Fitting a nanobody to a MerR family regulator

A surface that mixes greasy side chains with charges of both signs poses a chemical problem: a binder must shield the nonpolar parts from water without burying charges that have no partner. This site, on a MerR family transcriptional regulator from Burkholderiales, is such a surface. Every complex described here is modeled, and every binding outcome is a prediction rather than a measurement.

Target sequence: MTVTKTSVTVTTVLTEDTVLTVQELSTICCVEPAQVAALVGEGALDPVAGSGPDEWRFSGTALRRARQAFRLSRDFELSPAGAALALDLLDQIEQLRAQLRR

Starting nanobody: QVQLQESGGGSVQAGGSLTLSCAASGYTSSIYAIGWFRQAPGKENEGVAAILTMSDSPTYADSVKGRFTISRDNAKDTVYLRMNSLKPEDTAIYYCASADKDNQDDDDFGYWGQGTQVTVSS

Computed backbone of the complex, before any changes:
Amino acid sequence: MTVTKTSVTVTTVLTEDTVLTVQELSTICCVEPAQVAALVGEGALDPVAGSGPDEWRFSGTALRRARQAFRLSRDFELSPAGAALALDLLDQIEQLRAQLRR
Amino acid sequence: QVQLQESGGGSVQAGGSLTLSCAASGYTSSIYAIGWFRQAPGKENEGVAAILTMSDSPTYADSVKGRFTISRDNAKDTVYLRMNSLKPEDTAIYYCASADKDNQDDDDFGYWGQGTQVTVSS
Repeated sequence: MTVTKTSVTVTTVLTEDTVLTVQELSTICCVEPAQVAALVGEGALDPVAGSGPDEWRFSGTALRRARQAFRLSRDFELSPAGAALALDLLDQIEQLRAQLRR
Repeated sequence: QVQLQESGGGSVQAGGSLTLSCAASGYTSSIYAIGWFRQAPGKENEGVAAILTMSDSPTYADSVKGRFTISRDNAKDTVYLRMNSLKPEDTAIYYCASADKDNQDDDDFGYWGQGTQVTVSS
């Protein structure tokens, strides 16, 4: 029996109970911690706890969003603000598609 | 270039316990998460538990919380799934899988073991 890998993602097992630091998130994404902080500053990522970068905690779902933002930044040479805008527009597209399915 | 080998599967009566092992070898330094997944006949693959390699932080599916424990032996690159209070609905092929930092374009667990059968009889 062949397991279908495309139906199982990291975010299906790393949930809102999973806690990631800035250091963990930046290491997993192969970026500098300042790049994660830039996404937080643009509102593309929201920590679930912490009052500053050294204390921020992120959920496991933030990992998927961060990886998506960094892929967009690499593929389209976007600034952190540009990546945040792209993510916001993609969210709006999904919301509109969900309304059309009603 | 990661190889995963599961062991410890078998048959057990309901209420019993089993411990599964997942030994990782090859280029393991880039692994950031190791997870256990299961697939029962005619059902889709579902996540059971996962552990982050940097912090050893565990995560569990709701259906196994309080019964299953995931842990890691950092010295041996081995991850364990201790399964207690087993139920017939836990019967499935259990797979170990790993996620790797080097695969930045894919959110999926990219490396999978061959699976080990767990059968819980009533």

Numbering is sequential along each chain and follows no antibody scheme. At the start, the binder's Y32 in CDR1, framework F37 and F109 in CDR3 cover a patch that includes target V8, V10, V13 and I28. CDR2 lies near target L20 and E24, while aspartates in CDR3 face target arginines. Each trial modifies the incumbent, the best design so far, and its substitutions carry forward only if the variant ranks higher.

Trial 1 combines A50->R and M54->L in CDR2. A50 rests against target V13, and M54 against E24 and T27. If these substitutions are applied, binding is predicted to fall sharply. The variant has no reliable pose, so its contacts are unknown. A long, charged arginine may fit poorly beside a valine, although the leucine could also contribute.

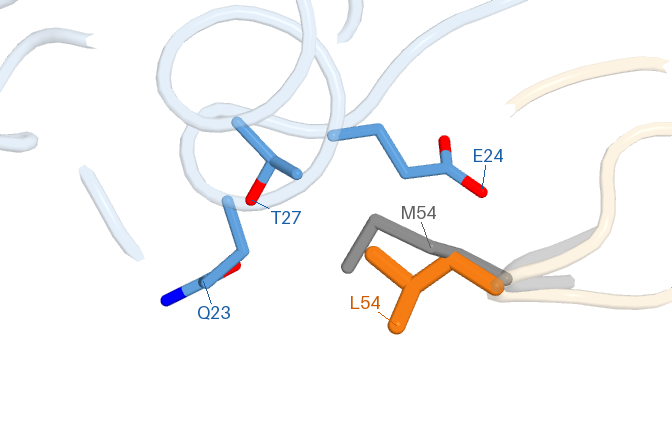
M54->L, with the old side chain gray, the new one orange and target Q23, E24 and T27 blue. In every panel, a dashed line is a polar contact in that particular model; a bond that most other predictions lack is treated as absent in the text.

Trial 2 makes D102->G and Q104->L in CDR3. D102 has no lasting contact, while Q104 touches target C29 and C30 and hydrogen-bonds to R71 and the backbone of I28. If tested, the pair should come out ahead of the incumbent. G102 gains a backbone-to-backbone hydrogen bond with target I28, and L104 lies against C29, R67, F70 and R71, though some packing elsewhere is lost. Glycine may let the loop approach more closely, and leucine may suit the arginines' nonpolar stems. Both substitutions carry forward.

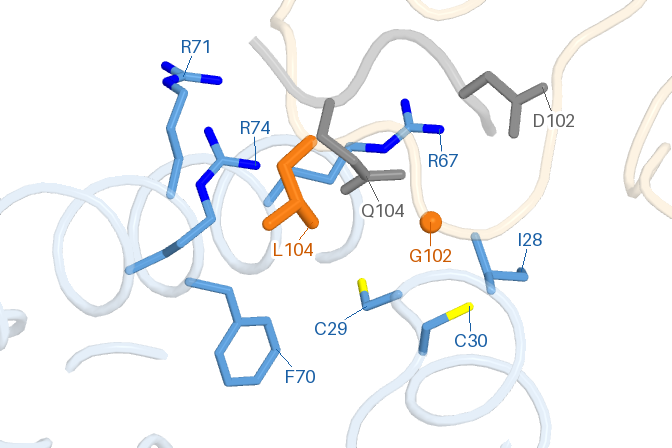
Q104->L and D102->G near target I28, C29, R67, F70 and R71.

Trial 3 pairs T59->D in CDR2 with G102->I. T59 touches target T18, and G102 holds its backbone bond to I28. The predicted outcome for engagement of the target is a large loss. No dependable pose emerges. Branched isoleucine may forbid a bend that glycine allows, and the aspartate may be repelled by target D17.

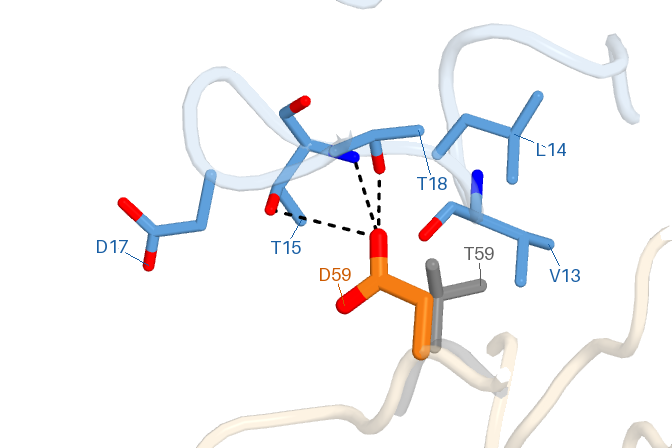
T59->D near target T15, D17 and T18.

Trial 4 makes Y32->Q and L104->P. Y32 leans on target I28 and hydrogen-bonds to R67, while L104 sits among C29, R67, F70 and R71. With these substitutions, binding is expected to drop steeply. The pose shifts: Q32 meets target V10, P104 meets C30, and a backbone bond to R67 passes from binder N103 to P104. Losing the ring, constraining the loop here, or both could be responsible.

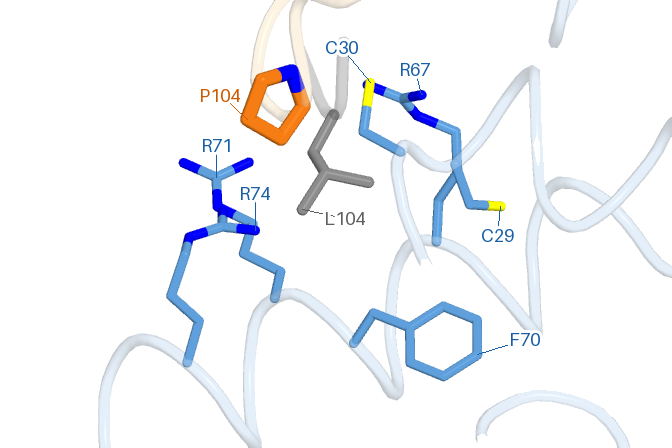
L104->P near target C29, C30, R67 and F70.

Trial 5 tries Y32->L with D105->Q. Y32 contacts target I28 and R67, whereas D105 in CDR3 only grazes R67 and R71. If tested, this variant should finish far behind the incumbent. It cannot be placed with confidence. Leucine lacks tyrosine's flat ring and hydroxyl, and glutamine removes a negative charge near arginines, so either might be costly.

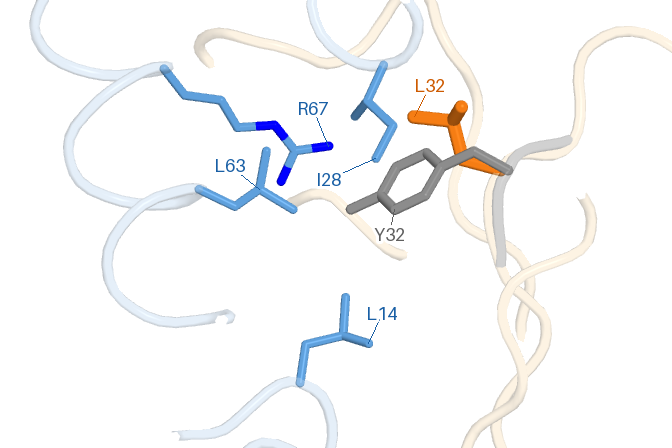
Y32->L laid onto the earlier design's pose, near target I28, L63 and R67.

Trial 6 combines G102->L and D106->K in CDR3. G102 bonds to the backbone of target I28, and D106 has no steady partner. The computed outcome is a large loss of engagement. L102 makes no lasting contact, and K106 merely brushes target R67. The missing backbone bond and a positive charge facing arginines are both plausible causes.

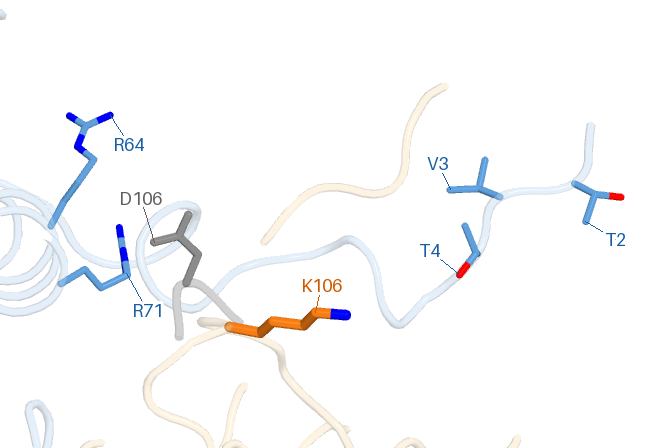
D106->K with target R64 and R71.

Trial 7 makes A50->W and M54->H. A50 now lightly touches target V13 and L14, and M54 lies along E24 and T27. If both are applied, predicted binding goes down markedly. W50 presses on target V13, H54 meets Q23 and E24, and binder D105 gains a salt bridge to target R71. These contacts do not explain the loss, though tryptophan may be too bulky here.

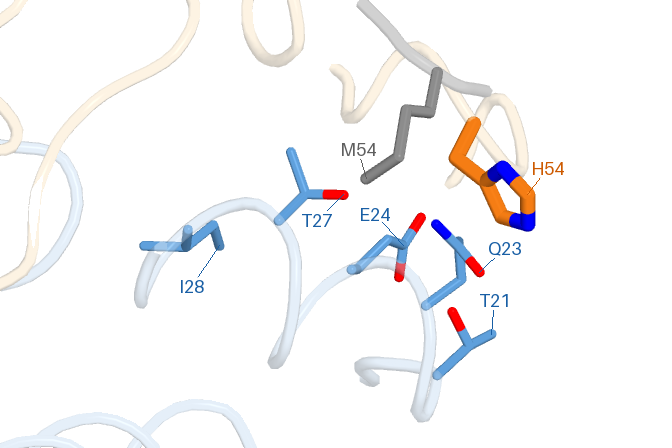
M54->H near target Q23, E24 and T27.

Trial 8 brings together S30->N and A33->L in CDR1 and D100->L in CDR3. None of the old residues touches the target consistently. If tested, the trio should rank ahead of the incumbent. L33 reaches target V10 and L14, while N30 and L100 still lack steady contacts. Filling a nonpolar gap is an attractive explanation, but the other substitutions could help by shaping their loops. All three carry forward.

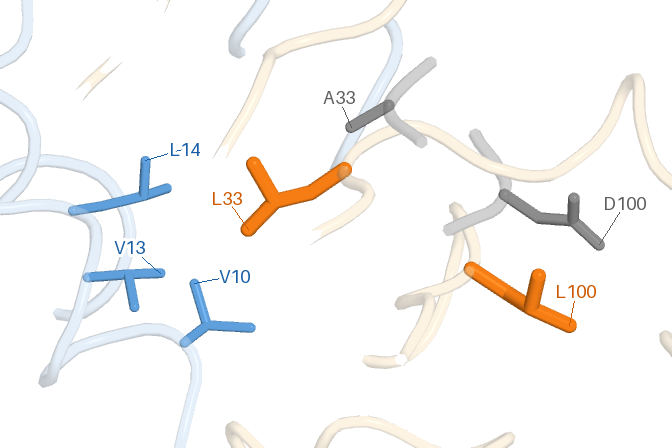
A33->L and D100->L with target V10, V13 and L14.

Trial 9 makes D108->K alone, at a CDR3 position that skims target T9 and V10. The predicted outcome is essentially no change, so the incumbent stays. K108 likewise only skims target V8 and V10. When reversing a charge matters so little, the side chain probably remains mostly in water.

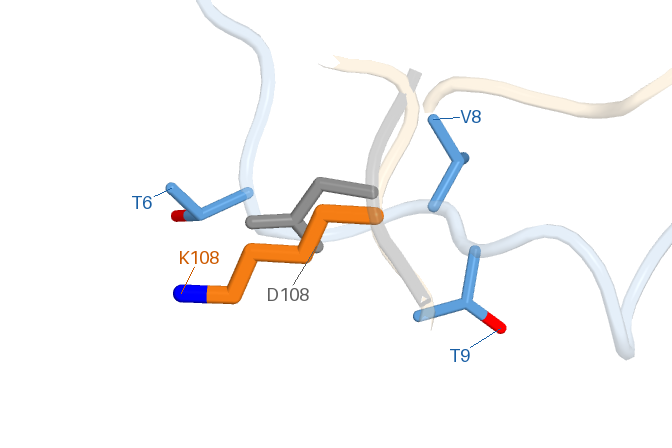
D108->K near target T6, V8 and T9.

Trial 10 pairs Y32->F with S55->D in CDR2. Y32 now rests on target I28 and L63 and bonds to R67, while S55 hydrogen-bonds to target E24. With both applied, binding is predicted to stay about flat. F32 covers target V10, I28 and L63, and D55 sits close to the like charge of E24. The hydroxyl at position 32 seems dispensable, although a gain at one site could mask a loss at the other.

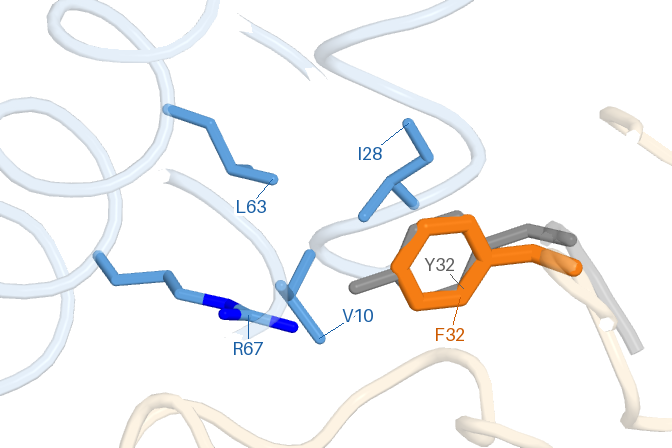
Y32->F among target V10, I28, L63 and R67.

Trial 11 makes S55->H, again replacing the serine that bonds to target E24. If tested, it should come out roughly level with the incumbent. H55 keeps that bond and adds packing against E24. Elsewhere, binder M54 and D105 gain contacts, while T59 loses its packing on target T18. This exchange apparently brings no net benefit.

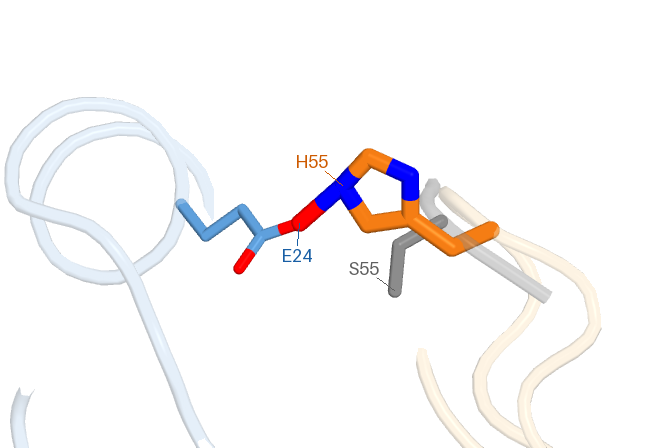
S55->H beside target E24.

Trial 12 combines Y32->D, L104->Y and D105->R. Y32 contacts target I28, L63 and R67, L104 occupies its site by target F70, and D105 now forms a salt bridge with target R74. The modeled outcome for engagement is a heavy loss. No trustworthy pose is found. Possible causes include a charge on a nonpolar patch, crowding by the new ring and repulsion between arginines.

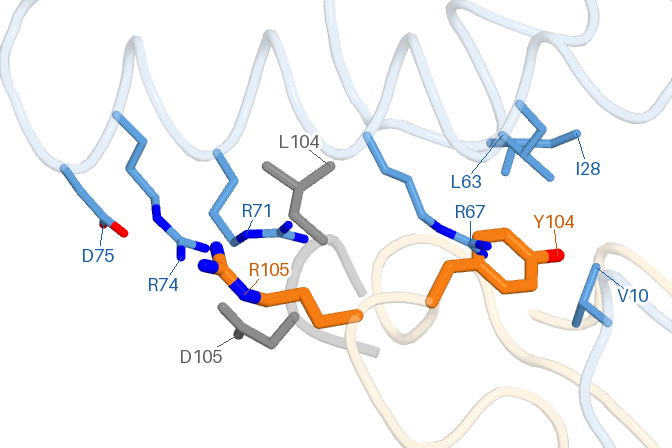
L104->Y and D105->R laid onto the earlier design's pose, with target R67, R71 and R74.

Trial 13 makes Y32->R, D105->T and D106->N. Y32 again meets target I28, L63 and R67, D105 pairs with R74, and D106 grazes R67. If these are applied, binding is expected to weaken greatly. R32 moves to target T27, T105 and N106 make only glancing contacts, and neighboring contacts rearrange. The loss of aromatic packing and of negative charge may both matter.

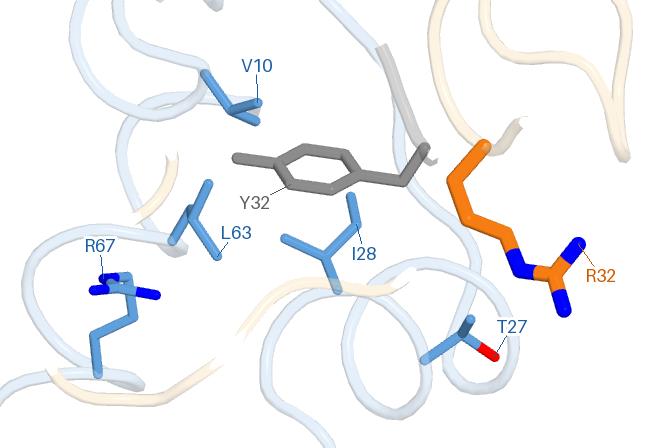
Y32->R near target V10, T27, I28 and R67.

Trial 14 tries K101->S in CDR3, where the lysine lies across target T27 and I28. If tested, it should finish about even with the incumbent. S101 only brushes target T27, and binder Y32 gains contact with target V10. The lysine's packing therefore seems to contribute little, or to be easily replaced.

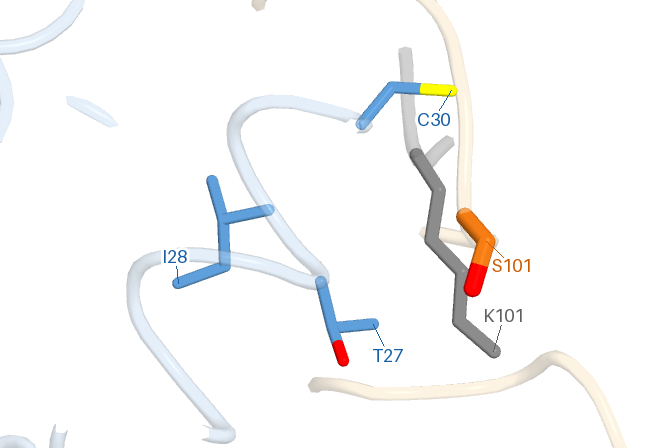
K101->S near target T27, I28 and C30.

Trial 15 makes L104->Q, restoring the original residue where leucine touches target C29, R67, F70 and R71. The predicted outcome is no appreciable change, and leucine stays. Q104 settles against target C30 and R74, while binder Y32 and D107 gain packing. Reverting half of a pair helps assign credit: this result suggests that D102->G mattered more in trial 2, although the surrounding design has since changed.

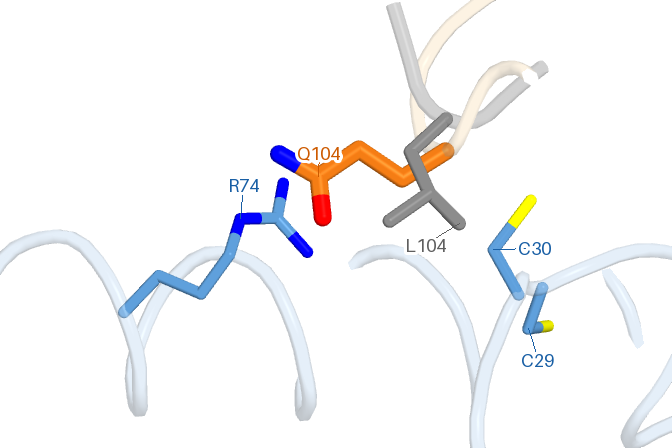
L104->Q near target C29, C30 and R74, with the old binder laid onto the new pose.

Trial 16 makes K101->P, replacing the same lysine that rests on target T27 and I28. If it is applied, binding is predicted to go up. P101 only grazes target T27 and C30, but binder Y32 gains packing on target V10 and T27, and the backbone bond of L104 moves from target R71 to R67. Since serine brings no gain, removing lysine is unlikely to be enough. Proline may instead hold the loop in a favorable shape. It carries forward.

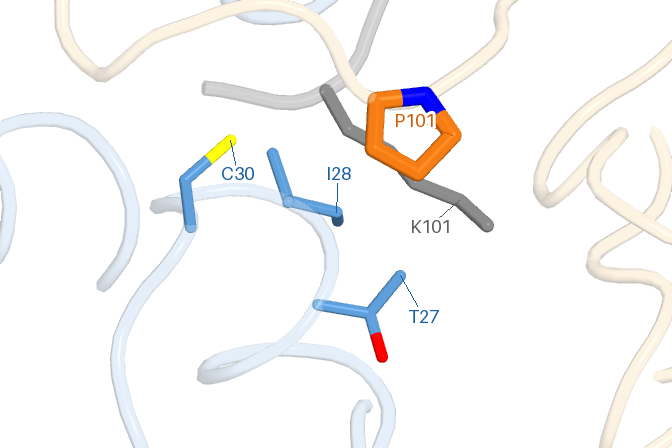
K101->P near target T27, I28 and C30.

Trial 17 pairs S57->M in CDR2 with F109->L in CDR3. S57 lightly touches target V19, and F109 covers T9, V10 and V13. If tested, the pair should fall behind the incumbent. M57 packs against target V19, but L109 meets only V8, and binder L33 and T59 lose contacts with target L14 and V13, respectively. Giving up the ring's coverage may cost more than methionine adds.

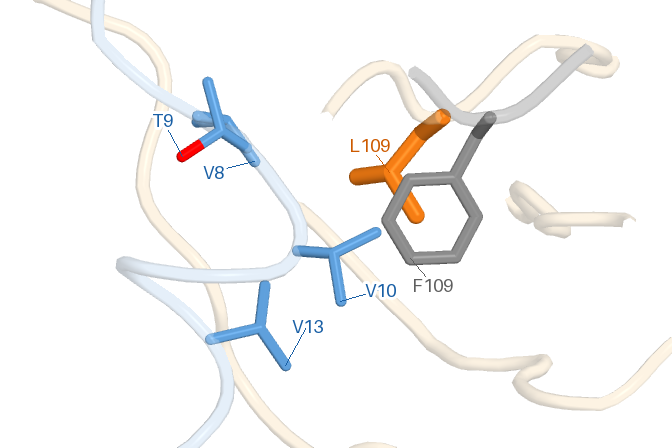
F109->L near target V8, T9, V10 and V13.

The best design overall comes from trial 16 and carries S30->N, A33->L, D100->L, K101->P, D102->G and Q104->L. It is predicted to bind far better than the starting nanobody, with a confidently modeled interface.

Final nanobody: QVQLQESGGGSVQAGGSLTLSCAASGYTSNIYLIGWFRQAPGKENEGVAAILTMSDSPTYADSVKGRFTISRDNAKDTVYLRMNSLKPEDTAIYYCASALPGNLDDDDFGYWGQGTQVTVSS

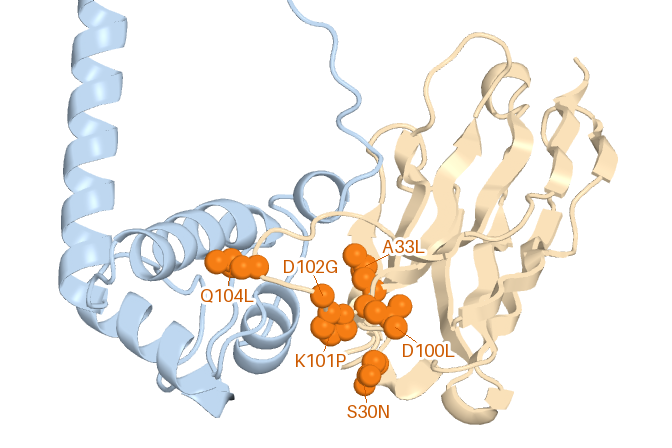
The final complex, with the target pale blue, the binder pale orange and side chains that differ from the start as orange spheres.

Against this target, the predictions favor nonpolar cover for the patch around V8, V10, V13, L14 and I28. The binder supplies it with an aromatic ring at 32, leucine at 33 and phenylalanines at 37 and 109. They also favor proline at 101 followed by glycine at 102, probably for loop shape, while position 104 accepts leucine or glutamine. Around this core, the favored design matches charges: binder D105 and D107 pair with target R67, R71 and R74, and binder K65 with target D17. D107 also hydrogen-bonds along target T9 to T11, and binder T59 to target T18. Binder positions 55 and 108 appear tolerant.

The predictions disfavor variants that remove the ring at 32 or 109, add bulk at 50 or 102, or replace the acids at 105 and 106 with neutral or positive residues. Each of these warnings comes from combined substitutions, so it marks a likely risk rather than an isolated cause.